# Reading a Nanobody Interface with a Cyclase

The target is a cyclase, possibly a single domain of it, and the binder is a nanobody (VHH).

Target sequence: MITLHIENTIADYDAWKAAFDRYDRARRDHHVLAYRISRPVDDPATVHIDLDFDTREDATAFVQVLEKIWQTPLSAGVSSTHAVPELRTLEEATAQPPLMSTPSPEAVQAMKANHAQVD

Starting nanobody: QVQLVESGGGLVQAGGSLRLSCTASGRTVSSYDMAWFRQAPGKEREFLATVNWNGDDIYYMDSVKGRFTISRDKGKNTVYLQMDSLKPEDTAVYYCTAFTPSSDLESYWGQGTQVTVSS

Structure prediction before any mutation:
Amino acid sequence: MITLHIENTIADYDAWKAAFDRYDRARRDHHVLAYRISRPVDDPATVHIDLDFDTREDATAFVQVLEKIWQTPLSAGVSSTHAVPELRTLEEATAQPPLMSTPSPEAVQAMKANHAQVD
Amino acid sequence: QVQLVESGGGLVQAGGSLRLSCTASGRTVSSYDMAWFRQAPGKEREFLATVNWNGDDIYYMDSVKGRFTISRDKGKNTVYLQMDSLKPEDTAVYYCTAFTPSSDLESYWGQGTQVTVSS
């Protein structure tokens, strides 16, 4: 999975989010699988968007779509400055204690085939 | 090409009502989403409300929610903004926009209509 990282300067989050939501069809048409929106705690005028793609090619192509979106009346009315979009790889995990058990012989064979964490 | 013409602006006393219309001419825009913005003197342009192409997905900014109503006839080239309980701070030039949030990302602005709300 490839993630495209986007940073915009905004004045009003709710205004920006309403405009962003209007481009959901453009995101689907261009193979965006999922996205995350975050804002720096100490810089509420900046919004970070991560868009997930199956392929590097789709993510790279979407940069051209972003530039067109940013020129539309709706987007231009709610955002002003755009950082250079950046392609990223993502690793994601949950910080919880591992489940500890004595594995059965069948589970040991499955773990050798699939690699499971046991502690 | 598409031209948008706003109408229905004027002078009204606080607490009064106005109904703005925005009519597209040229190519049909029945597949376009539509939005209203406004700009007061010395202020940045403010997004107000948006409606999707068939009229069933509508969003309002908090500043106008409950006082303004955006509407359109299904598949028609006219969008409306009913403005009730008008306040002096609603004084602005009101603009409509039409846009395709799909892969073509076409967009158009009207020239605006003045709304003035007196005390």

Numbering runs sequentially along each chain, not by an antibody scheme. The site is mostly helical. One target stretch, Asp12 to His30, mixes charged residues with alanines and a tyrosine. The other, Val65 to Val78, is largely nonpolar.

All structures and binding changes here are a computational model's predictions, not experimental observations. Each mutant is built from and compared with the current lead, the best design so far.

## 1. P101T

Pro101, in the binder's CDR3 loop, rests against target Tyr23 and Arg25 and shares a backbone hydrogen bond with Ala26. With threonine, predicted affinity rises sharply, and this mutant becomes the current lead. Thr101 touches target Arg22 and Tyr23 and hydrogen-bonds to the Arg22 backbone. Unlike proline, threonine can donate hydrogen bonds, which may seat the loop better, although contacts also shift elsewhere.

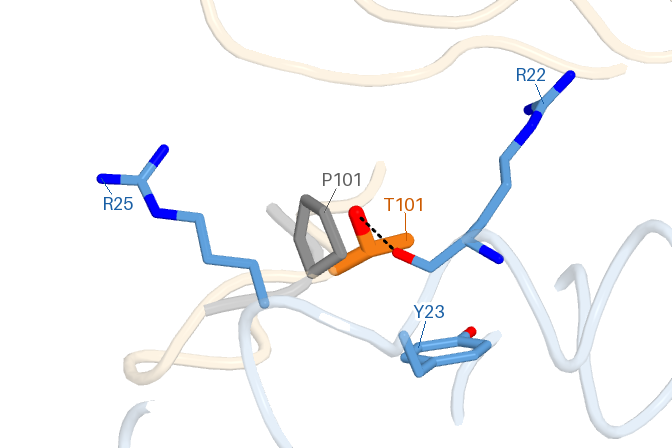
P101T beside target Arg22, Tyr23 and Arg25, with the old side chain gray, the new one orange and target residues blue. Each close-up shows one of several predicted models, with close polar atoms joined by dashes; the text counts only contacts that most of the models share.

## 2. T100S and S102T

These CDR3 positions lie at the margin: Thr100 grazes target Tyr23, and Ser102 grazes Arg25 and Ala26. The mutant is far superior by the score, so both changes carry forward. Contacts remain faint, with Ser100 now also brushing target Thr72. They do not explain the gain, and neither change can be credited alone.

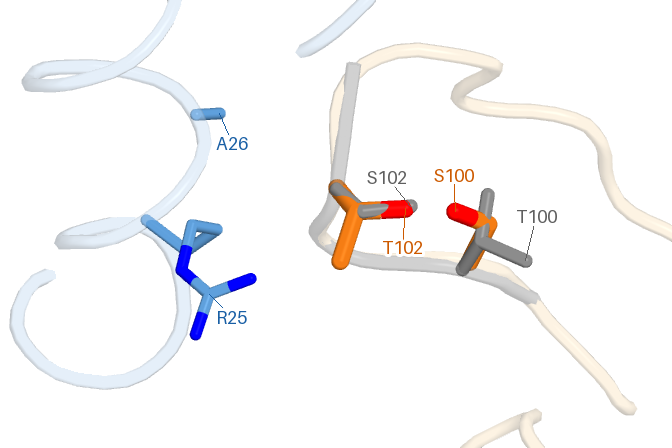
T100S and S102T near target Arg25 and Ala26.

## 3. L105I

Leu105 of CDR3 nestles among target Tyr23, Lys68 and Ile69. Its isomer is predicted to be strongly deleterious and is dropped. Ile105 keeps those partners, but binder Asp104 loses its backbone hydrogen bond to target Lys68. Branching closer to the backbone may displace the loop.

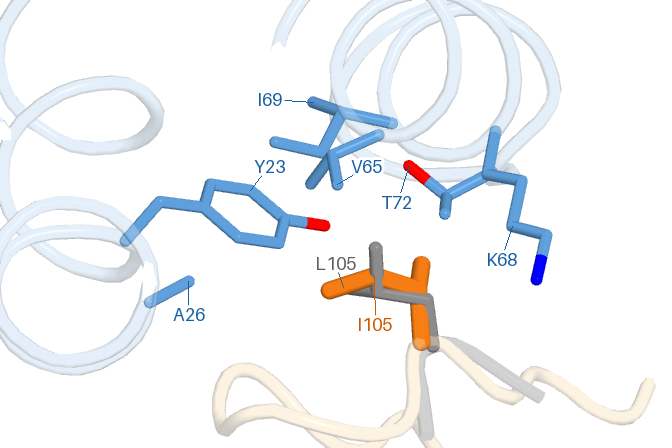
L105I among target Tyr23, Val65, Lys68 and Ile69.

## 4. D57S and S107D

Asp57 in CDR2 holds target Arg22 through a salt bridge and a backbone hydrogen bond, while Ser107 in CDR3 touches target Pro73. Predicted affinity falls steeply, and the current lead stands. No reliable bound arrangement emerges. Either removing the salt bridge or placing a charge against proline could be responsible.

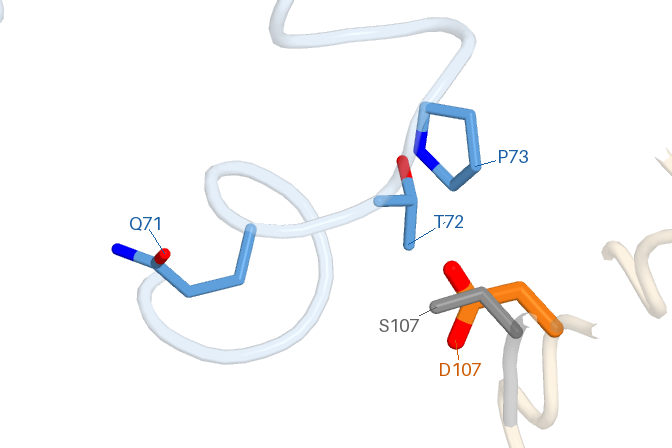
S107D near target Gln71, Thr72 and Pro73.

## 5. T50N

Thr50 of CDR2 hydrogen-bonds to target Arg22 and leans on Leu74. Asparagine is predicted to be very harmful and is rejected. It scarcely reaches either partner, and binder Asp33 and Asn52 stop packing against Arg22, though Asp57 starts to. Threonine's hydroxyl and methyl probably suit this boundary between polar and nonpolar surface better than an amide.

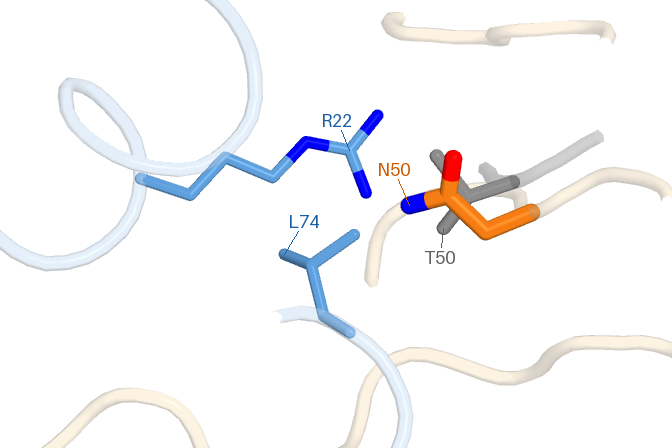
T50N with target Arg22 and Leu74.

## 6. Y59T

Tyr59 of CDR2 lies across target Asp14, Ala15 and Ala18, hydrogen-bonding to the Ala15 backbone. The change is predicted to be roughly neutral, and the current lead keeps tyrosine. Thr59 touches only Ala15, suggesting that the ring and its hydrogen bond are dispensable if some contact there survives.

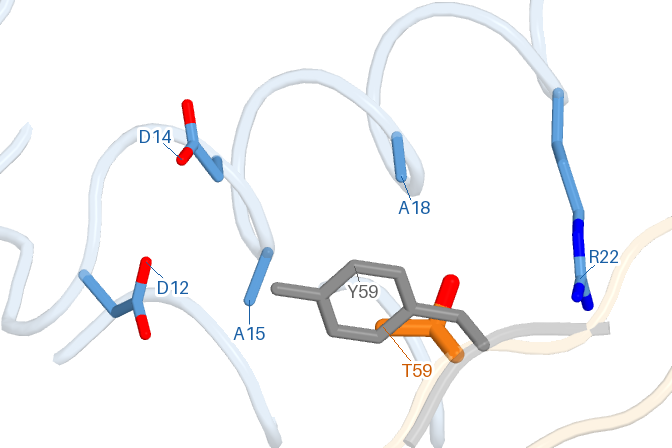
Y59T facing target Asp14, Ala15 and Ala18.

## 7. F99I

Phe99 in CDR3 sits against target Pro73 and Leu74. With isoleucine, predicted affinity is about the same, and the change is not adopted. Ile99 contacts target Thr72 and Pro73, so a nonaromatic hydrocarbon apparently serves this patch too.

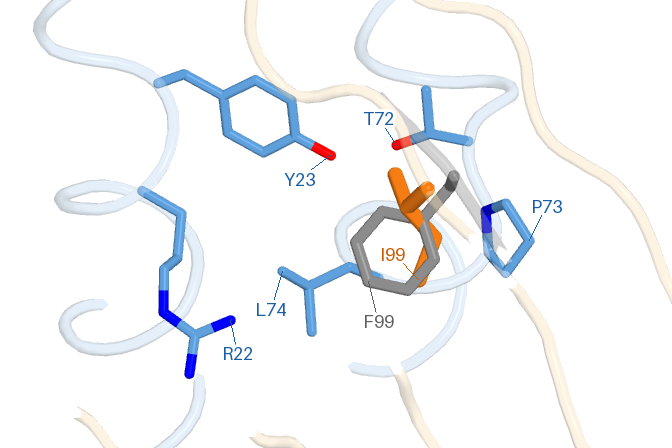
F99I beside target Thr72, Pro73 and Leu74.

## 8. F99Y

The same Phe99, against target Pro73 and Leu74, now gains a hydroxyl. This mutant is far inferior by the score and is set aside. Tyr99 keeps both partners, and binder Glu106 gains a salt bridge to target Lys68. However, binder Asp33 and Asn52 lose their packing against target Arg22, as does Thr50 against Leu74. Accommodating the polar hydroxyl may disturb these neighbors.

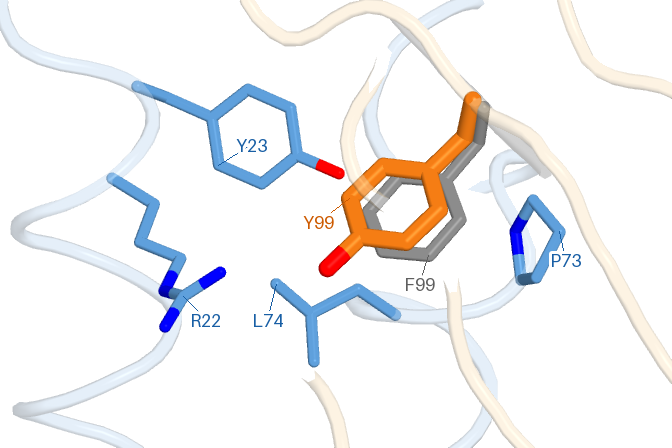
F99Y with target Arg22, Tyr23, Pro73 and Leu74.

## 9. Y59R

Arginine replaces Tyr59, which covers target Asp14, Ala15 and Ala18. A large fall in predicted affinity follows, so tyrosine stays. Arg59 touches only Ala18, forming no salt bridge with the nearby target aspartates, and binder Asn52 loses contact with target Arg22. A long, charged chain that leaves Ala15 behind seems ill suited to this surface.

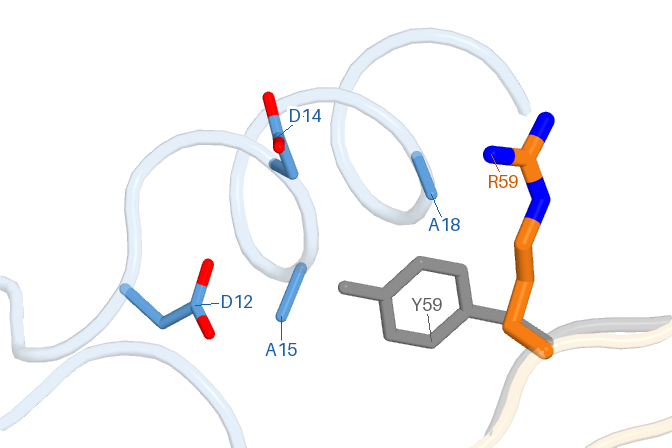
Y59R near target Asp12, Asp14, Ala15 and Ala18.

## 10. V51L

Val51 of CDR2 makes only glancing contact with target Arg22. Leucine is predicted to be highly deleterious and is discarded. Its contact is equally slight, so the interface offers no explanation. The larger side chain might disturb the nanobody's own packing.

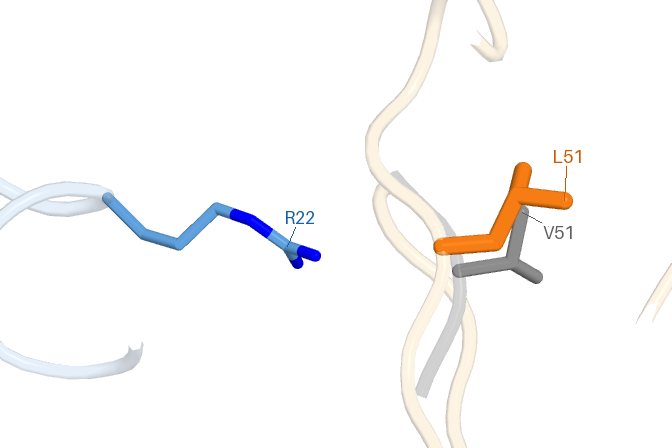
V51L near target Arg22.

## 11. D57R and T97I

Asp57 forms its salt bridge with target Arg22, and Thr97 of CDR3 touches target Pro73. Together the changes are predicted to be severely harmful, and neither is kept. The mutant cannot be placed on the target with confidence. Repulsion between arginines is a plausible cause, but T97I may contribute.

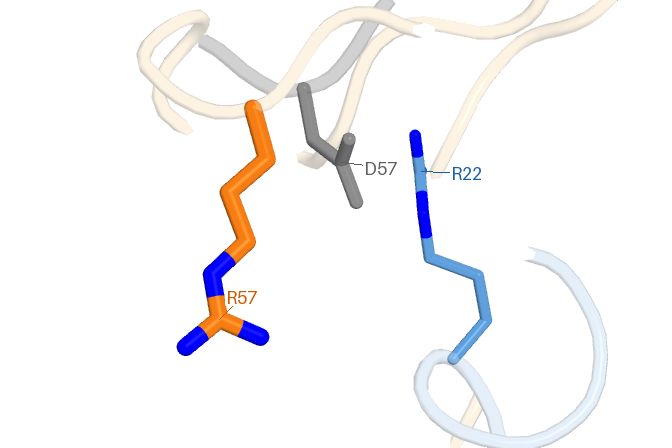
D57R beside target Arg22.

## 12. T97L and T101S

Thr97 meets target Pro73, while Thr101 engages Arg22 and Tyr23. Predicted affinity falls a long way, and both threonines remain. Leu97 still touches Pro73, but binder Phe37 shifts from target Pro73 and Gly77 to Leu74. Ser101 keeps the hydrogen bond to Arg22 and adds a backbone one to target Ala26, yet no longer packs against Arg22. Added bulk at 97 or the missing methyl at 101 could account for the loss.

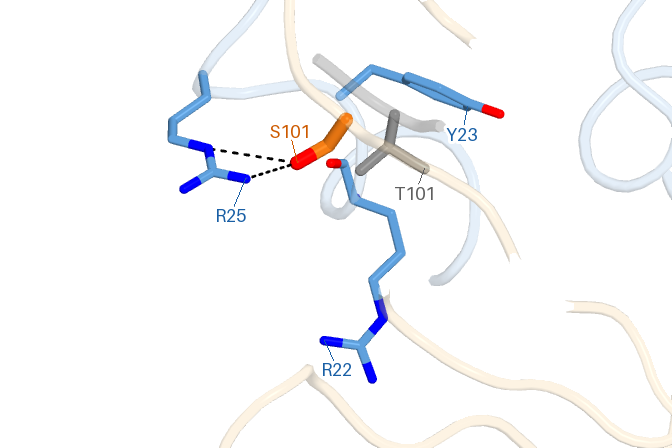
T101S with target Arg22, Tyr23 and Arg25.

## 13. T50E and D104W

Thr50 contacts target Arg22 and Leu74, and Asp104 of CDR3 makes a backbone hydrogen bond to target Lys68. By the score the mutant is greatly inferior, leaving the current lead in place. Its binding geometry is too uncertain to interpret, though either larger side chain might crowd the interface.

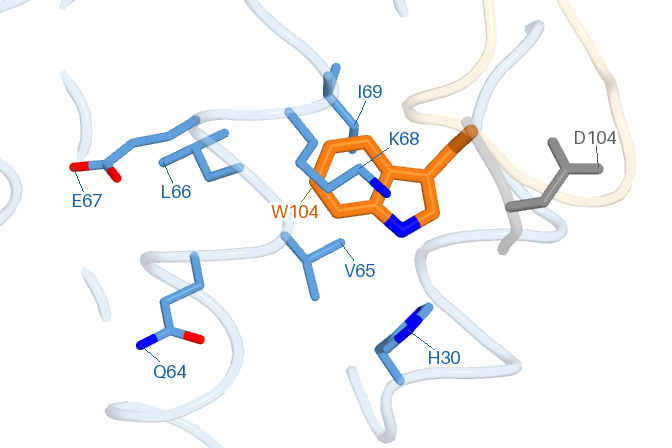
D104W, laid onto the earlier design's pose, near target His30, Val65 and Lys68.

## 14. D33S and N52S

Asp33 of CDR1 and Asn52 of CDR2 both press against target Arg22, with Asp33 adding a salt bridge. The pair of serines is predicted to be strongly deleterious and is not retained. No trustworthy complex results. Short, neutral side chains probably hold the arginine poorly, but the two effects cannot be separated.

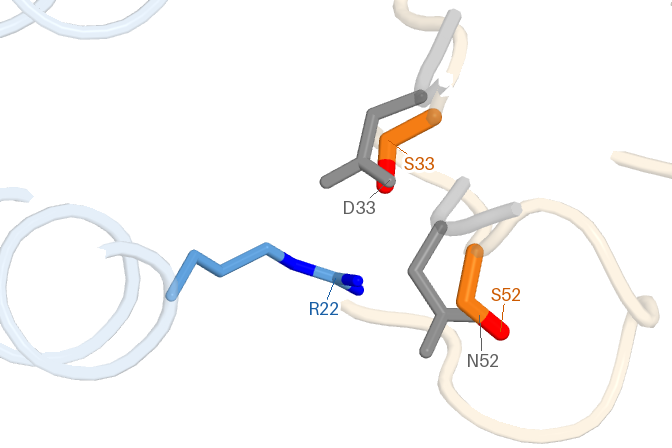
D33S and N52S around target Arg22.

## 15. E106Y

Glu106 in CDR3 just brushes target Lys68. Predicted affinity falls with tyrosine, so glutamate stays. Tyr106 finds no consistent partner on the target. The change may remove a loose electrostatic attraction to the lysine.

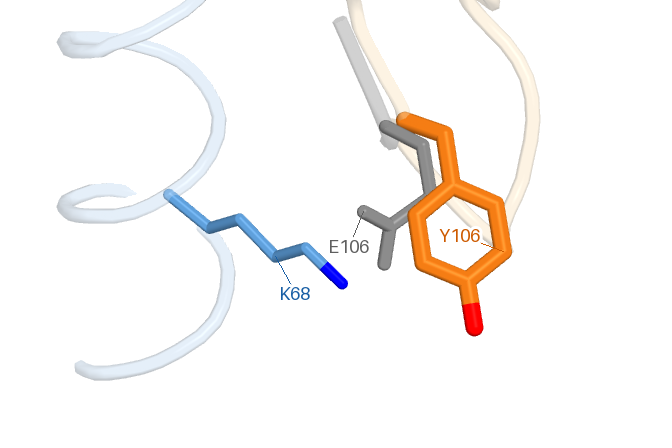
E106Y near target Lys68.

## 16. Y59G

This change removes the Tyr59 side chain from its place over target Asp14, Ala15 and Ala18. It is predicted to be harmful, though less so than arginine, and is not kept. Gly59 makes no lasting contact, and binder Met61 also parts from target Ala15. Since threonine retains Ala15 while arginine and glycine lose it, covering that alanine appears to matter.

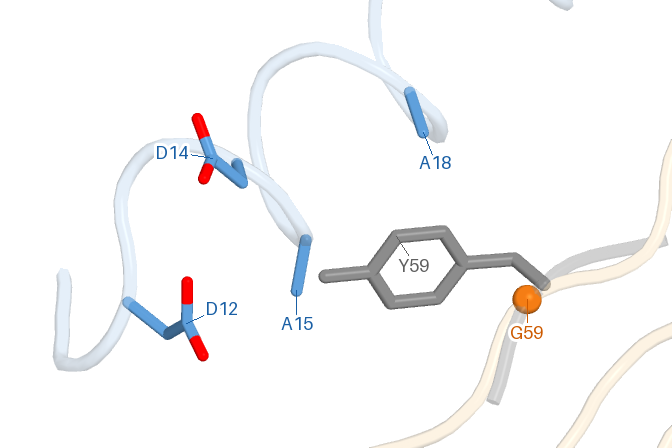
Y59G facing target Asp14, Ala15 and Ala18.

## What this target wants

The best design is mutant 2, which carries T100S, P101T and S102T and is far superior to the start by the score. Its interface is modelled with confidence.

Final nanobody: QVQLVESGGGLVQAGGSLRLSCTASGRTVSSYDMAWFRQAPGKEREFLATVNWNGDDIYYMDSVKGRFTISRDKGKNTVYLQMDSLKPEDTAVYYCTAFSTTSDLESYWGQGTQVTVSS

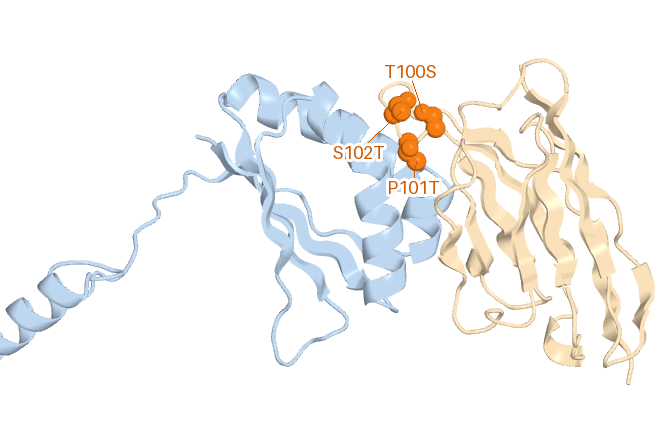
The final complex, with the target pale blue, the binder pale orange and side chains differing from the start as orange spheres.

The predictions favor a binder that surrounds target Arg22. Binder Asp33 and Asp57 supply negative charge, compact polar Thr50 and Asn52 sit alongside, and Thr101, flanked by Ser100 and Thr102, hydrogen-bonds to the arginine's backbone.

They also favor covering target Pro73, Leu74, Gly77 and Val78 with framework Phe37, Phe47 and Trp109, small Thr97 and Ser107, and a nonpolar phenylalanine or isoleucine at 99. Binder position 59 accepts tyrosine or threonine against target Ala15. Near target Lys68, the preference is for leucine at 105 and glutamate at 106.

The predictions argue against stripping the acids around target Arg22, enlarging binder positions 50 or 51, adding a hydroxyl to Phe99, using isoleucine at 105, or placing arginine or glycine at 59.